Q: A tryptophan sits in a helix at this site on the gamma-glutamylcyclotransferase family protein from Thermovibrio. How does the starting nanobody meet it?

Target: MRELVFVYGTLKRGFWNNALLKRARFIGKGITLEKFKLYTVGFPYAVPDEEGLPLKGEVYEVDEKTLLELDNLEGYPIHYKRKRVKVKLNTRKEVEALMYYRKEPKGTPVPPKGKFFVWEGE

Starting nanobody: QVQLVESGGGLVQAGGSLRLSCAASERISSFQVMGWFRQAPGKEREFVAAILSIGDATDYADSVKGRFTISRDNNKNTISLQMNSLKPEDTAVYYCAAVRRGYGRYREENFDHWGQGTQVTVSS

Structure prediction before any mutation:
């Protein structure tokens, strides 16, 4: 019924796609425990990679309607895949959240910021 | 060639209301985001309100939140901006804007199509 979703790209606050999360409860900012590399073709996507880094992002609690709208936006399951990841919130609590990702790299690598990947737009 | 035509601007006393309308030459469902920007003399064009095609999601600049309401009418092929509790600082030319696809922020450079604008003047 309700799910946690970790967003790291155009669904974050400050981007217009965040409007799809208007009804969602903001849980907090956090980082993934799992490592990824980040790529862009004008918008970001993460690829699981043991030689990557954690992703910084935001966690929202969404209802079923909102999750279906997010799936539609992301073109799940064709354009993006979706899986559960562990996220350490800035409050230091760990949660499991759904995250959209791709299996294979495409586009331009996004350089890390320190010990994390974070998408700030462009 | 997309055309956006605003209407409904005018002169109004502070505390009053106006309703702006924007008619599109194409089906408005074809745009990922439509919205309103405004530009006061000597200032940069600034975001006011937006409505997304997916989810009927809406968003507002902080300065207008609670006073302005954006809406969409697919049958009339228009978006509207209901502006209540108007203040002199709302005086500006209001522009309708649209983008088919994008992954941006509410900034002028991220919108592809613009109307010619309609003047809103709020007297004290």
């Amino acid at each position: 019924m309700r799910e946690l979703v970790f967003v790291y790209g155009t669904l974050k606050r400050g981007f217009w796609n965040n409007a799809l999360l208007k009804r969602a409860r903001f849980i907090g900012k956090g980082i993934t425990l799992e490592k990824f590399k980040l790529y862009t073709v004008g918008f970001p996507y993460a690829v699981p990679d043991e030689e990557g880094l954690p992703l910084k992002g935001e966690v929202y609690e969404v209802d079923e309607k909102t999750l279906l709208e997010l799936d539609n936006l992301e073109g799940y399951p064709i354009h993006y895949k979706r899986k559960r990841v562990k996220v350490k919130l800035n409050t230091r609590k760990e949660v499991e959240a759904l995250m959209y990702y791709r299996k294979e790299p495409k586009g331009t690598p996004v350089p890390p910021k320190g010990k994390f990947f974070v998408w700030e737009g462009e | 060639q997309v055309q956006l035509v605003e209407s409904g601007g005018g002169l109004v006393q502070a505390g009053g209301s106006l309703r702006l309308s924007c008619a599109a030459s194409e089906r408005i469902s074809s745009f990922q985001v439509m919205g309103w920007f405004r530009q006061a003399p000597g200032k940069e064009r600034e975001f006011v309100a937006a409505i997304l095609s997916i989810g009927d999601a809406t968003d507002y600049a902080d300065s207008v939140k609670g006073r302005f309401t954006i809406s969409r009418d697919n049958n009339k092929n228009t978006i509207s901006l209901q502006m209540n509790s108007l203040k002199p600082e709302d005086t500006a030319v209001y522009y309708c804007a649209a983008v088919r696809r994008g992954y941006g922020r509410y900034r002028e450079e991220n919108f592809d199509h613009w109307g010619q604008g309609t003047q809103v003047t709020v007297s004290s």

A: That is target W16, numbering each chain sequentially rather than by an antibody scheme. Binder V33 in CDR1 and V99, Y106, N110 and F111 in CDR3 surround it, while CDR2 rests against target A19, L20, N72 and L73. Every structure and outcome here comes from computation, not from measurement.

Q: The starting nanobody is the first template. What comes of mutating its CDR2, with L to S at position 52 and G to E at position 55?

A: A large predicted loss. Binder L52 rests on target A19, and G55 grazes target E69. The variant has no reliable pose, so lost packing and repulsion between glutamates are only possible explanations.

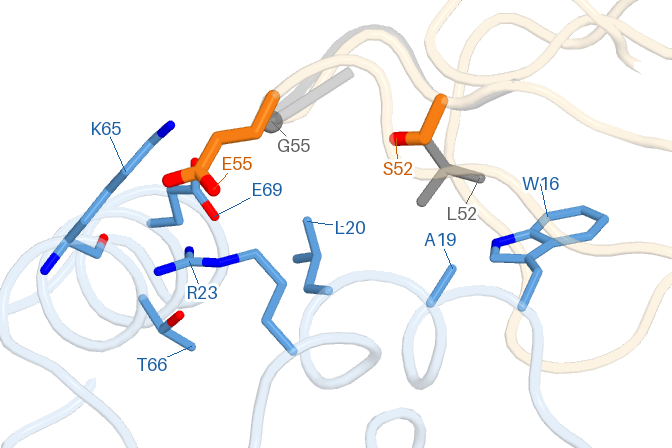
L to S at position 52 and G to E at position 55, overlaid on the template's pose, with old side chains gray, new ones orange, and target residues including A19 and E69 blue. Dashes in these pictures mark polar contacts in a single prediction; the discussion ignores those that don't recur across predictions.

Q: What about V to A at position 33 with I to A at position 54?

A: The pair is predicted to be harmful. Binder V33 touches target W16, and I54 in CDR2 covers target L20, N72 and L73. Alanines probably fill these spaces less well, though the new placement is uncertain.

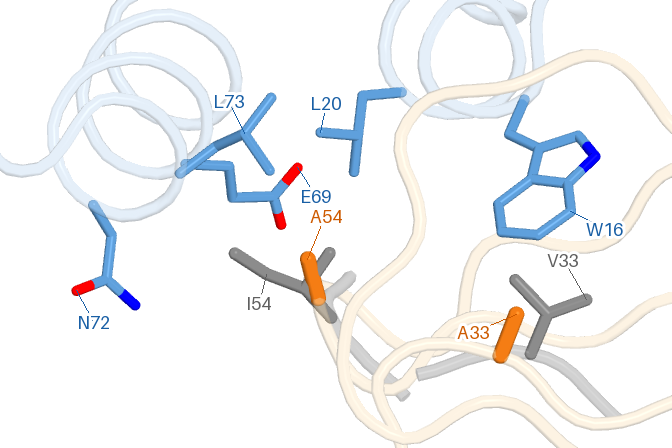
V to A at position 33 and I to A at position 54, with target W16, L20 and L73.

Q: And L to I at position 52 with Y to F at position 103?

A: These are predicted to be harmless but bring no gain, so the template stays. Binder I52 only brushes target W16 and A19, and I54 loses target N72 and L73. In CDR3, F103 keeps the packing on target T10 and F43, suggesting that this contact needs no hydroxyl.

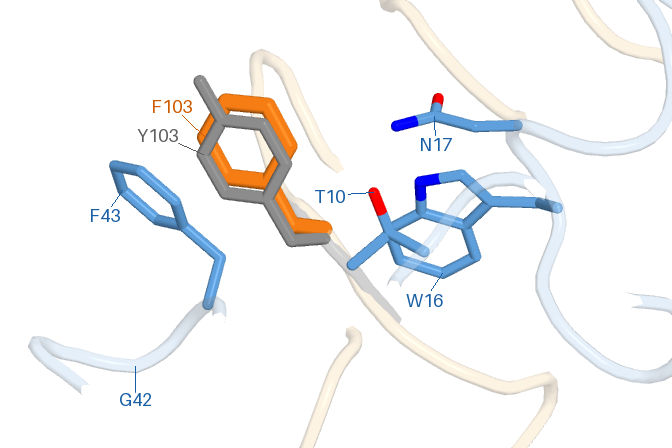
Y to F at position 103, with target T10 and F43.

Q: How about Q to H at position 32 with Y to V at position 103?

A: A large predicted gain, and this variant becomes the template. In CDR1, H32 keeps glutamine's hydrogen bond to target N17 and adds packing against W16. Binder V103 retains target T10 and F43 and reaches W119. The binder's G102 backbone also gains a bond to target N17, while I54 loses target N72. A ring that both packs and hydrogen-bonds plausibly suits this spot, but neither mutation is tested alone.

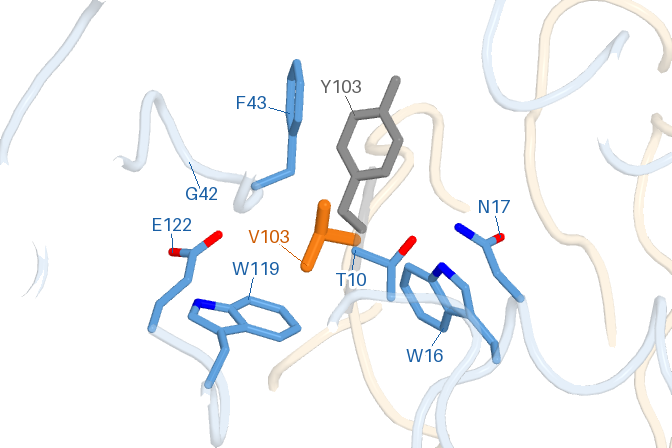
Y to V at position 103, with target T10, F43 and W119.

Q: What do R to W at position 101 and N to F at position 110 do?

A: They are predicted to be very harmful. Binder R101 skims target W16, and N110 lies against it. Two added aromatics may crowd CDR3, but no dependable pose emerges to show it.

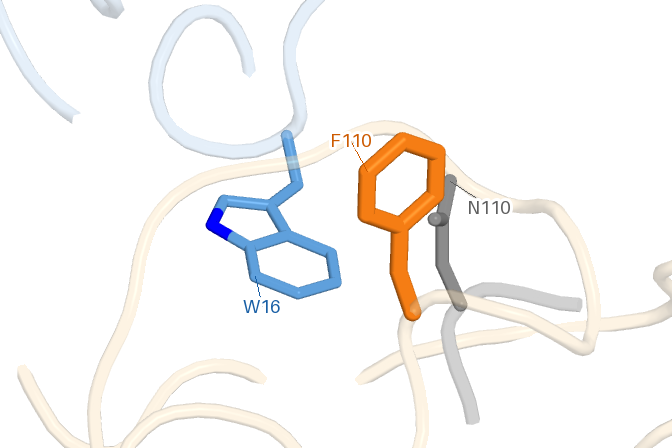
N to F at position 110, with target W16.

Q: And R to T at position 100 with V to Y at position 103?

A: This is predicted to be helpful, and the template now carries H32, T100 and Y103. The restored tyrosine trades target W119 for G42, keeping T10 and F43, while binder G102 loses its backbone bond to target W16. Neither residue at position 100 contacts the target steadily, so the contacts leave the gain largely unexplained.

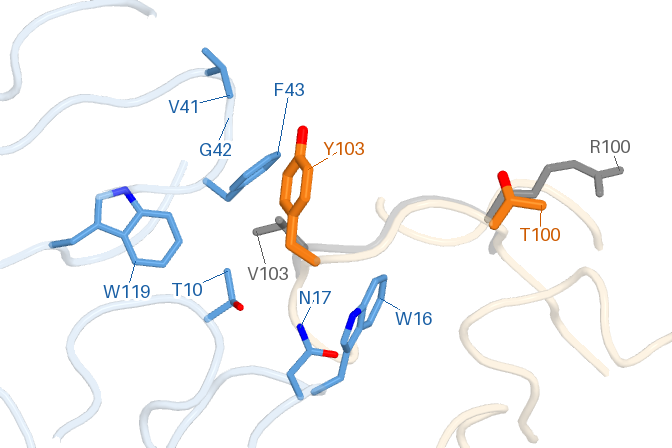
R to T at position 100 and V to Y at position 103, with target T10, G42 and F43.

Q: What follows from A to V at position 57 with R to G at position 105?

A: The predicted loss is large. Binder A57 sits against target A19 and L20, while R105 bonds to the backbone of target G14 and E120 and leans on F15. The variant cannot be placed reliably, but glycine has no side chain to replace arginine's.

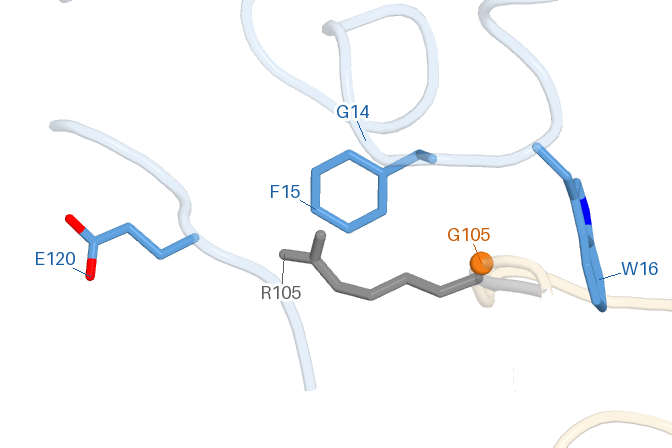
R to G at position 105, overlaid on the template's pose, with target G14, F15 and E120.

Q: How does I to H at position 54 fare with N to F at position 110?

A: It is predicted to be very harmful. Binder I54 touches target L20, E69 and L73, and H54 exchanges E69 for N72, adding a hydrogen bond there. Binder F110 still meets target W16. These contacts do not explain the loss, but an extra hydrogen bond clearly guarantees nothing.

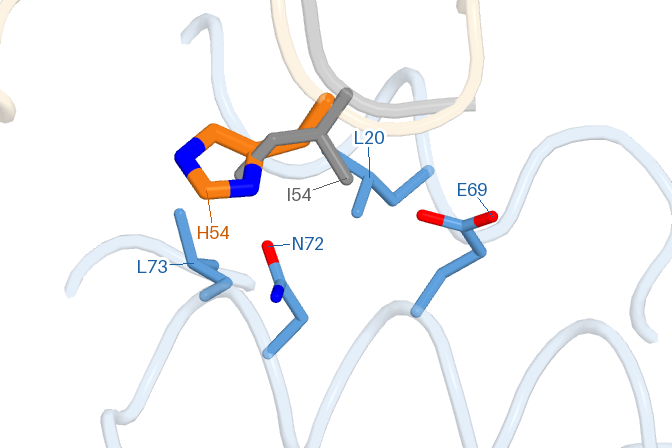
I to H at position 54, with target L20, E69, N72 and L73.

Q: What about A to V at position 57 with T to R at position 100?

A: A large predicted loss, with no trustworthy pose. Valine may be too bulky where binder A57 meets target A19 and L20, which fits both variants carrying it. The return of R100 could also contribute.

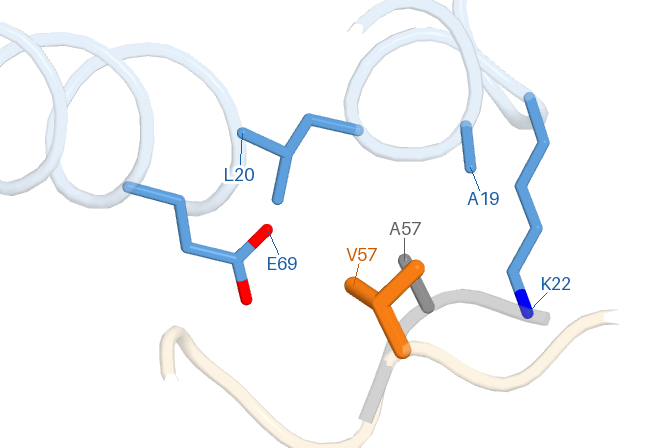
A to V at position 57, with target A19, L20 and K22.

Q: And G to A at position 104 with F to L at position 111?

A: Together they are predicted to be very harmful. Binder G104 bonds backbone to backbone with target W16, which F111 also packs against. The new arrangement is unresolved, but a methyl group might obstruct that close approach, and leucine offers less surface than phenylalanine.

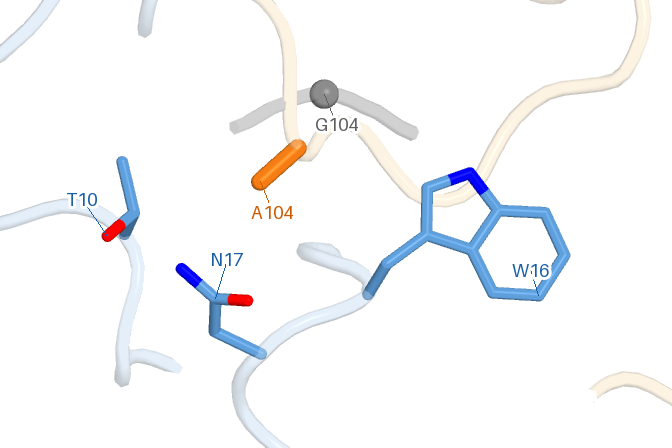
G to A at position 104, with target T10, W16 and N17.

Q: What happens with I to R at position 54 and Y to A at position 103?

A: The prediction is a large loss. Of isoleucine's target partners L20, E69 and L73, arginine keeps only L73. Binder A103 hardly reaches target T10, G42 and F43, which tyrosine covers. Thinner packing at both patches likely outweighs the bond binder G102 regains to target W16.

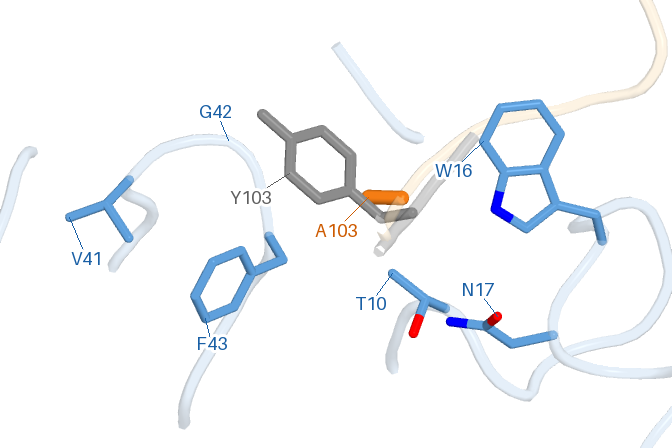
Y to A at position 103, with target T10, G42 and F43.

Q: How about D to H at position 59 with Y to V at position 103?

A: This brings a large predicted loss and an uncertain pose. Binder D59 only grazes target A19, while Y103 covers target T10, G42 and F43. V103 is also part of an earlier gain, so H59 or the changed context, now including T100, may be responsible.

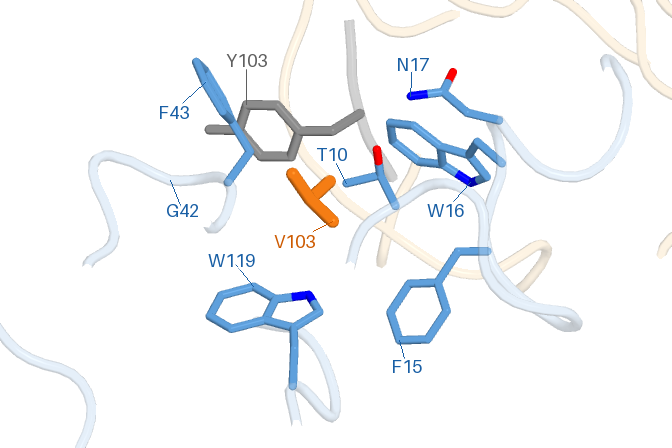
Y to V at position 103, with target T10, G42 and F43.

Q: And R to G at position 105 with N to D at position 110?

A: These are predicted to be very harmful. Binder G105 merely brushes target G14 and W16, giving up arginine's hydrogen bonds and its packing on F15. Binder D110 stays against target W16, but Y106 loses its bond to that residue's backbone. The missing arginine is a plausible cause, though it is not isolated.

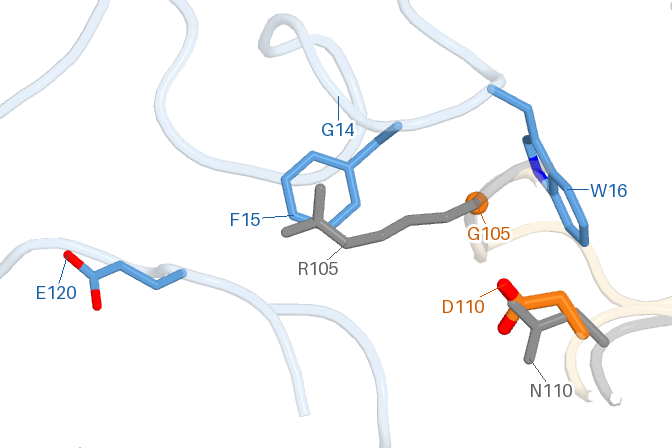
R to G at position 105 and N to D at position 110, with target G14, F15, W16 and E120.

Q: What of V to N at position 33 with G to N at position 55?

A: A large loss is predicted, and no clear pose forms. Asparagine puts a polar group where binder V33 meets target W16, and adds bulk where G55 skims target E69. Either could disturb the fit.

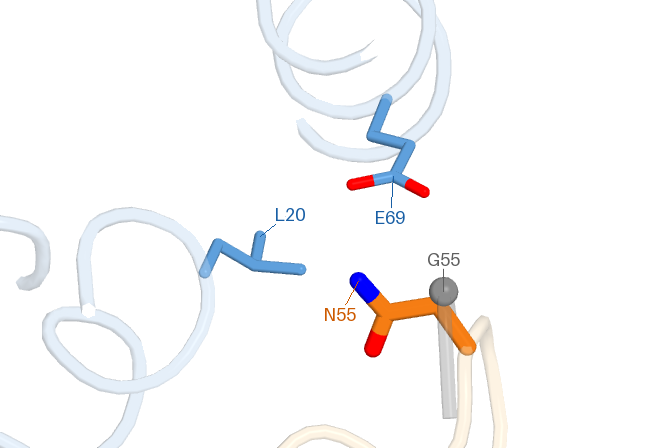
G to N at position 55, with target L20 and E69.

Q: And G to V at position 55 with G to A at position 104?

A: The pair is predicted to be very harmful. These binder glycines lie by target E69 and W16 respectively. Their loops may need glycine's small size or backbone freedom, though the variant's placement is too doubtful to tell.

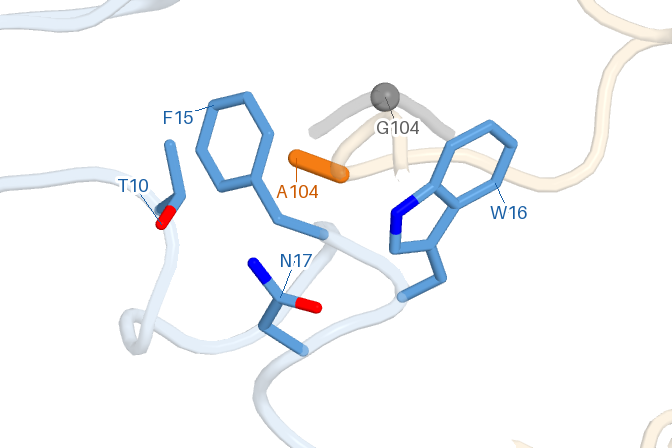
G to A at position 104, overlaid on the template's pose, with target F15, W16 and N17.

Q: How do V to P at position 33 and Y to H at position 103 fare?

A: They give a large predicted loss. Binder P33 still touches target W16, and H103 keeps target T10 and F43 but not G42. Nearby, binder H32 stops packing on target W16, Y106 loses its bond there, and G102 switches its bond from target N17 to W16. Binder I54 regains target N72. Proline's rigidity or histidine's smaller ring may be shifting the loops.

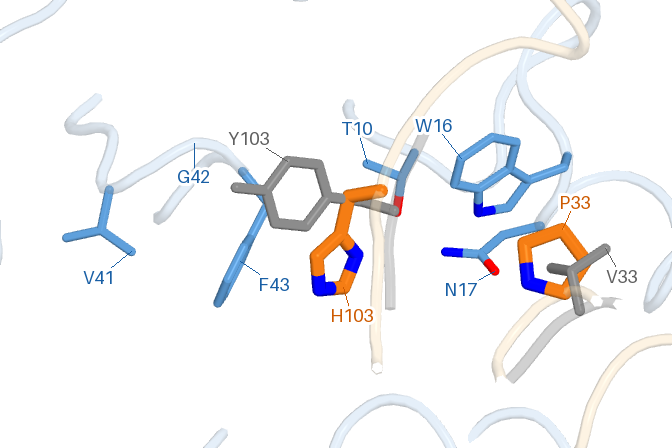
V to P at position 33 and Y to H at position 103, with target T10, W16, N17 and F43.

Q: What about G to V at position 55 with Y to K at position 103?

A: That is predicted to be very harmful, leaving no credible pose. Valine may crowd the approach to target E69, and a flexible, charged lysine may poorly replace the ring on target T10, G42 and F43.

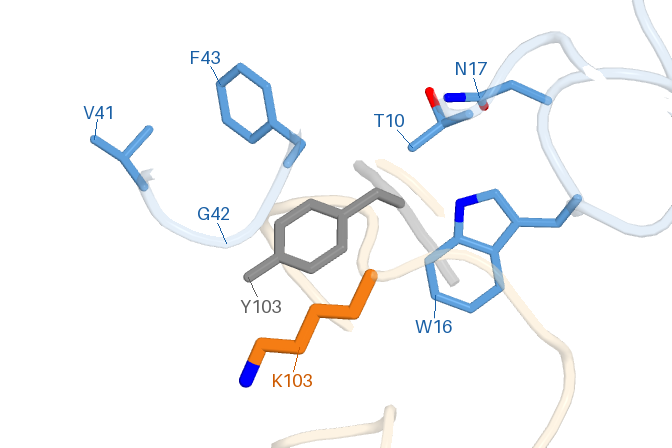
Y to K at position 103, with target T10, G42 and F43.

Q: Which design comes out best overall?

A: The one carrying Q to H at position 32 and R to T at position 100, a large predicted gain over the start with a confidently modelled interface.

Its sequence: QVQLVESGGGLVQAGGSLRLSCAASERISSFHVMGWFRQAPGKEREFVAAILSIGDATDYADSVKGRFTISRDNNKNTISLQMNSLKPEDTAVYYCAAVTRGYGRYREENFDHWGQGTQVTVSS

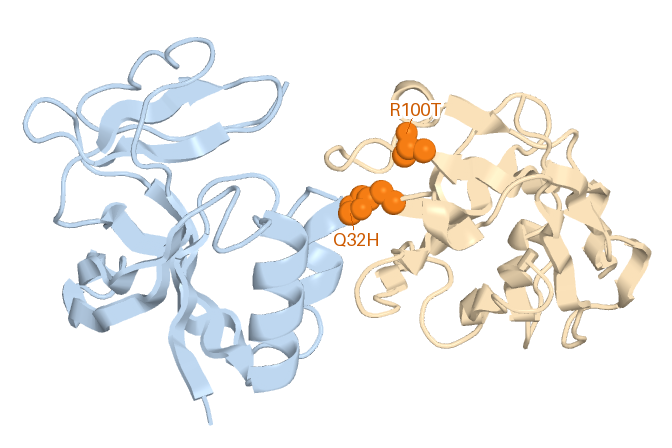
The whole final complex, with the target pale blue, the binder pale orange and side chains that differ from the start as orange spheres.

Q: What does this target want from a binder?

A: The predictions favor enclosing target W16 with binder H32, V33, V99, Y106, N110 and F111, a mostly aromatic and nonpolar set in which H32 also hydrogen-bonds to target N17. In CDR3, they favor glycines at 102 and 104 for backbone bonds, arginine at 105 to reach target G14, F15 and E120, and a substantial packing residue such as tyrosine at 103. Threonine at 100 belongs to the best design despite making no steady contact.

In CDR2, they favor nonpolar L52, I54 and a small A57 against the helical surface around target A19, L20 and L73, with binder T58 bonding to target K22. They disfavor variants that replace binder G55 or G104, strip R105, enlarge A57 or N110, or swap I54 for something small or polar. Because the mutations come in pairs, each single-position preference remains an inference.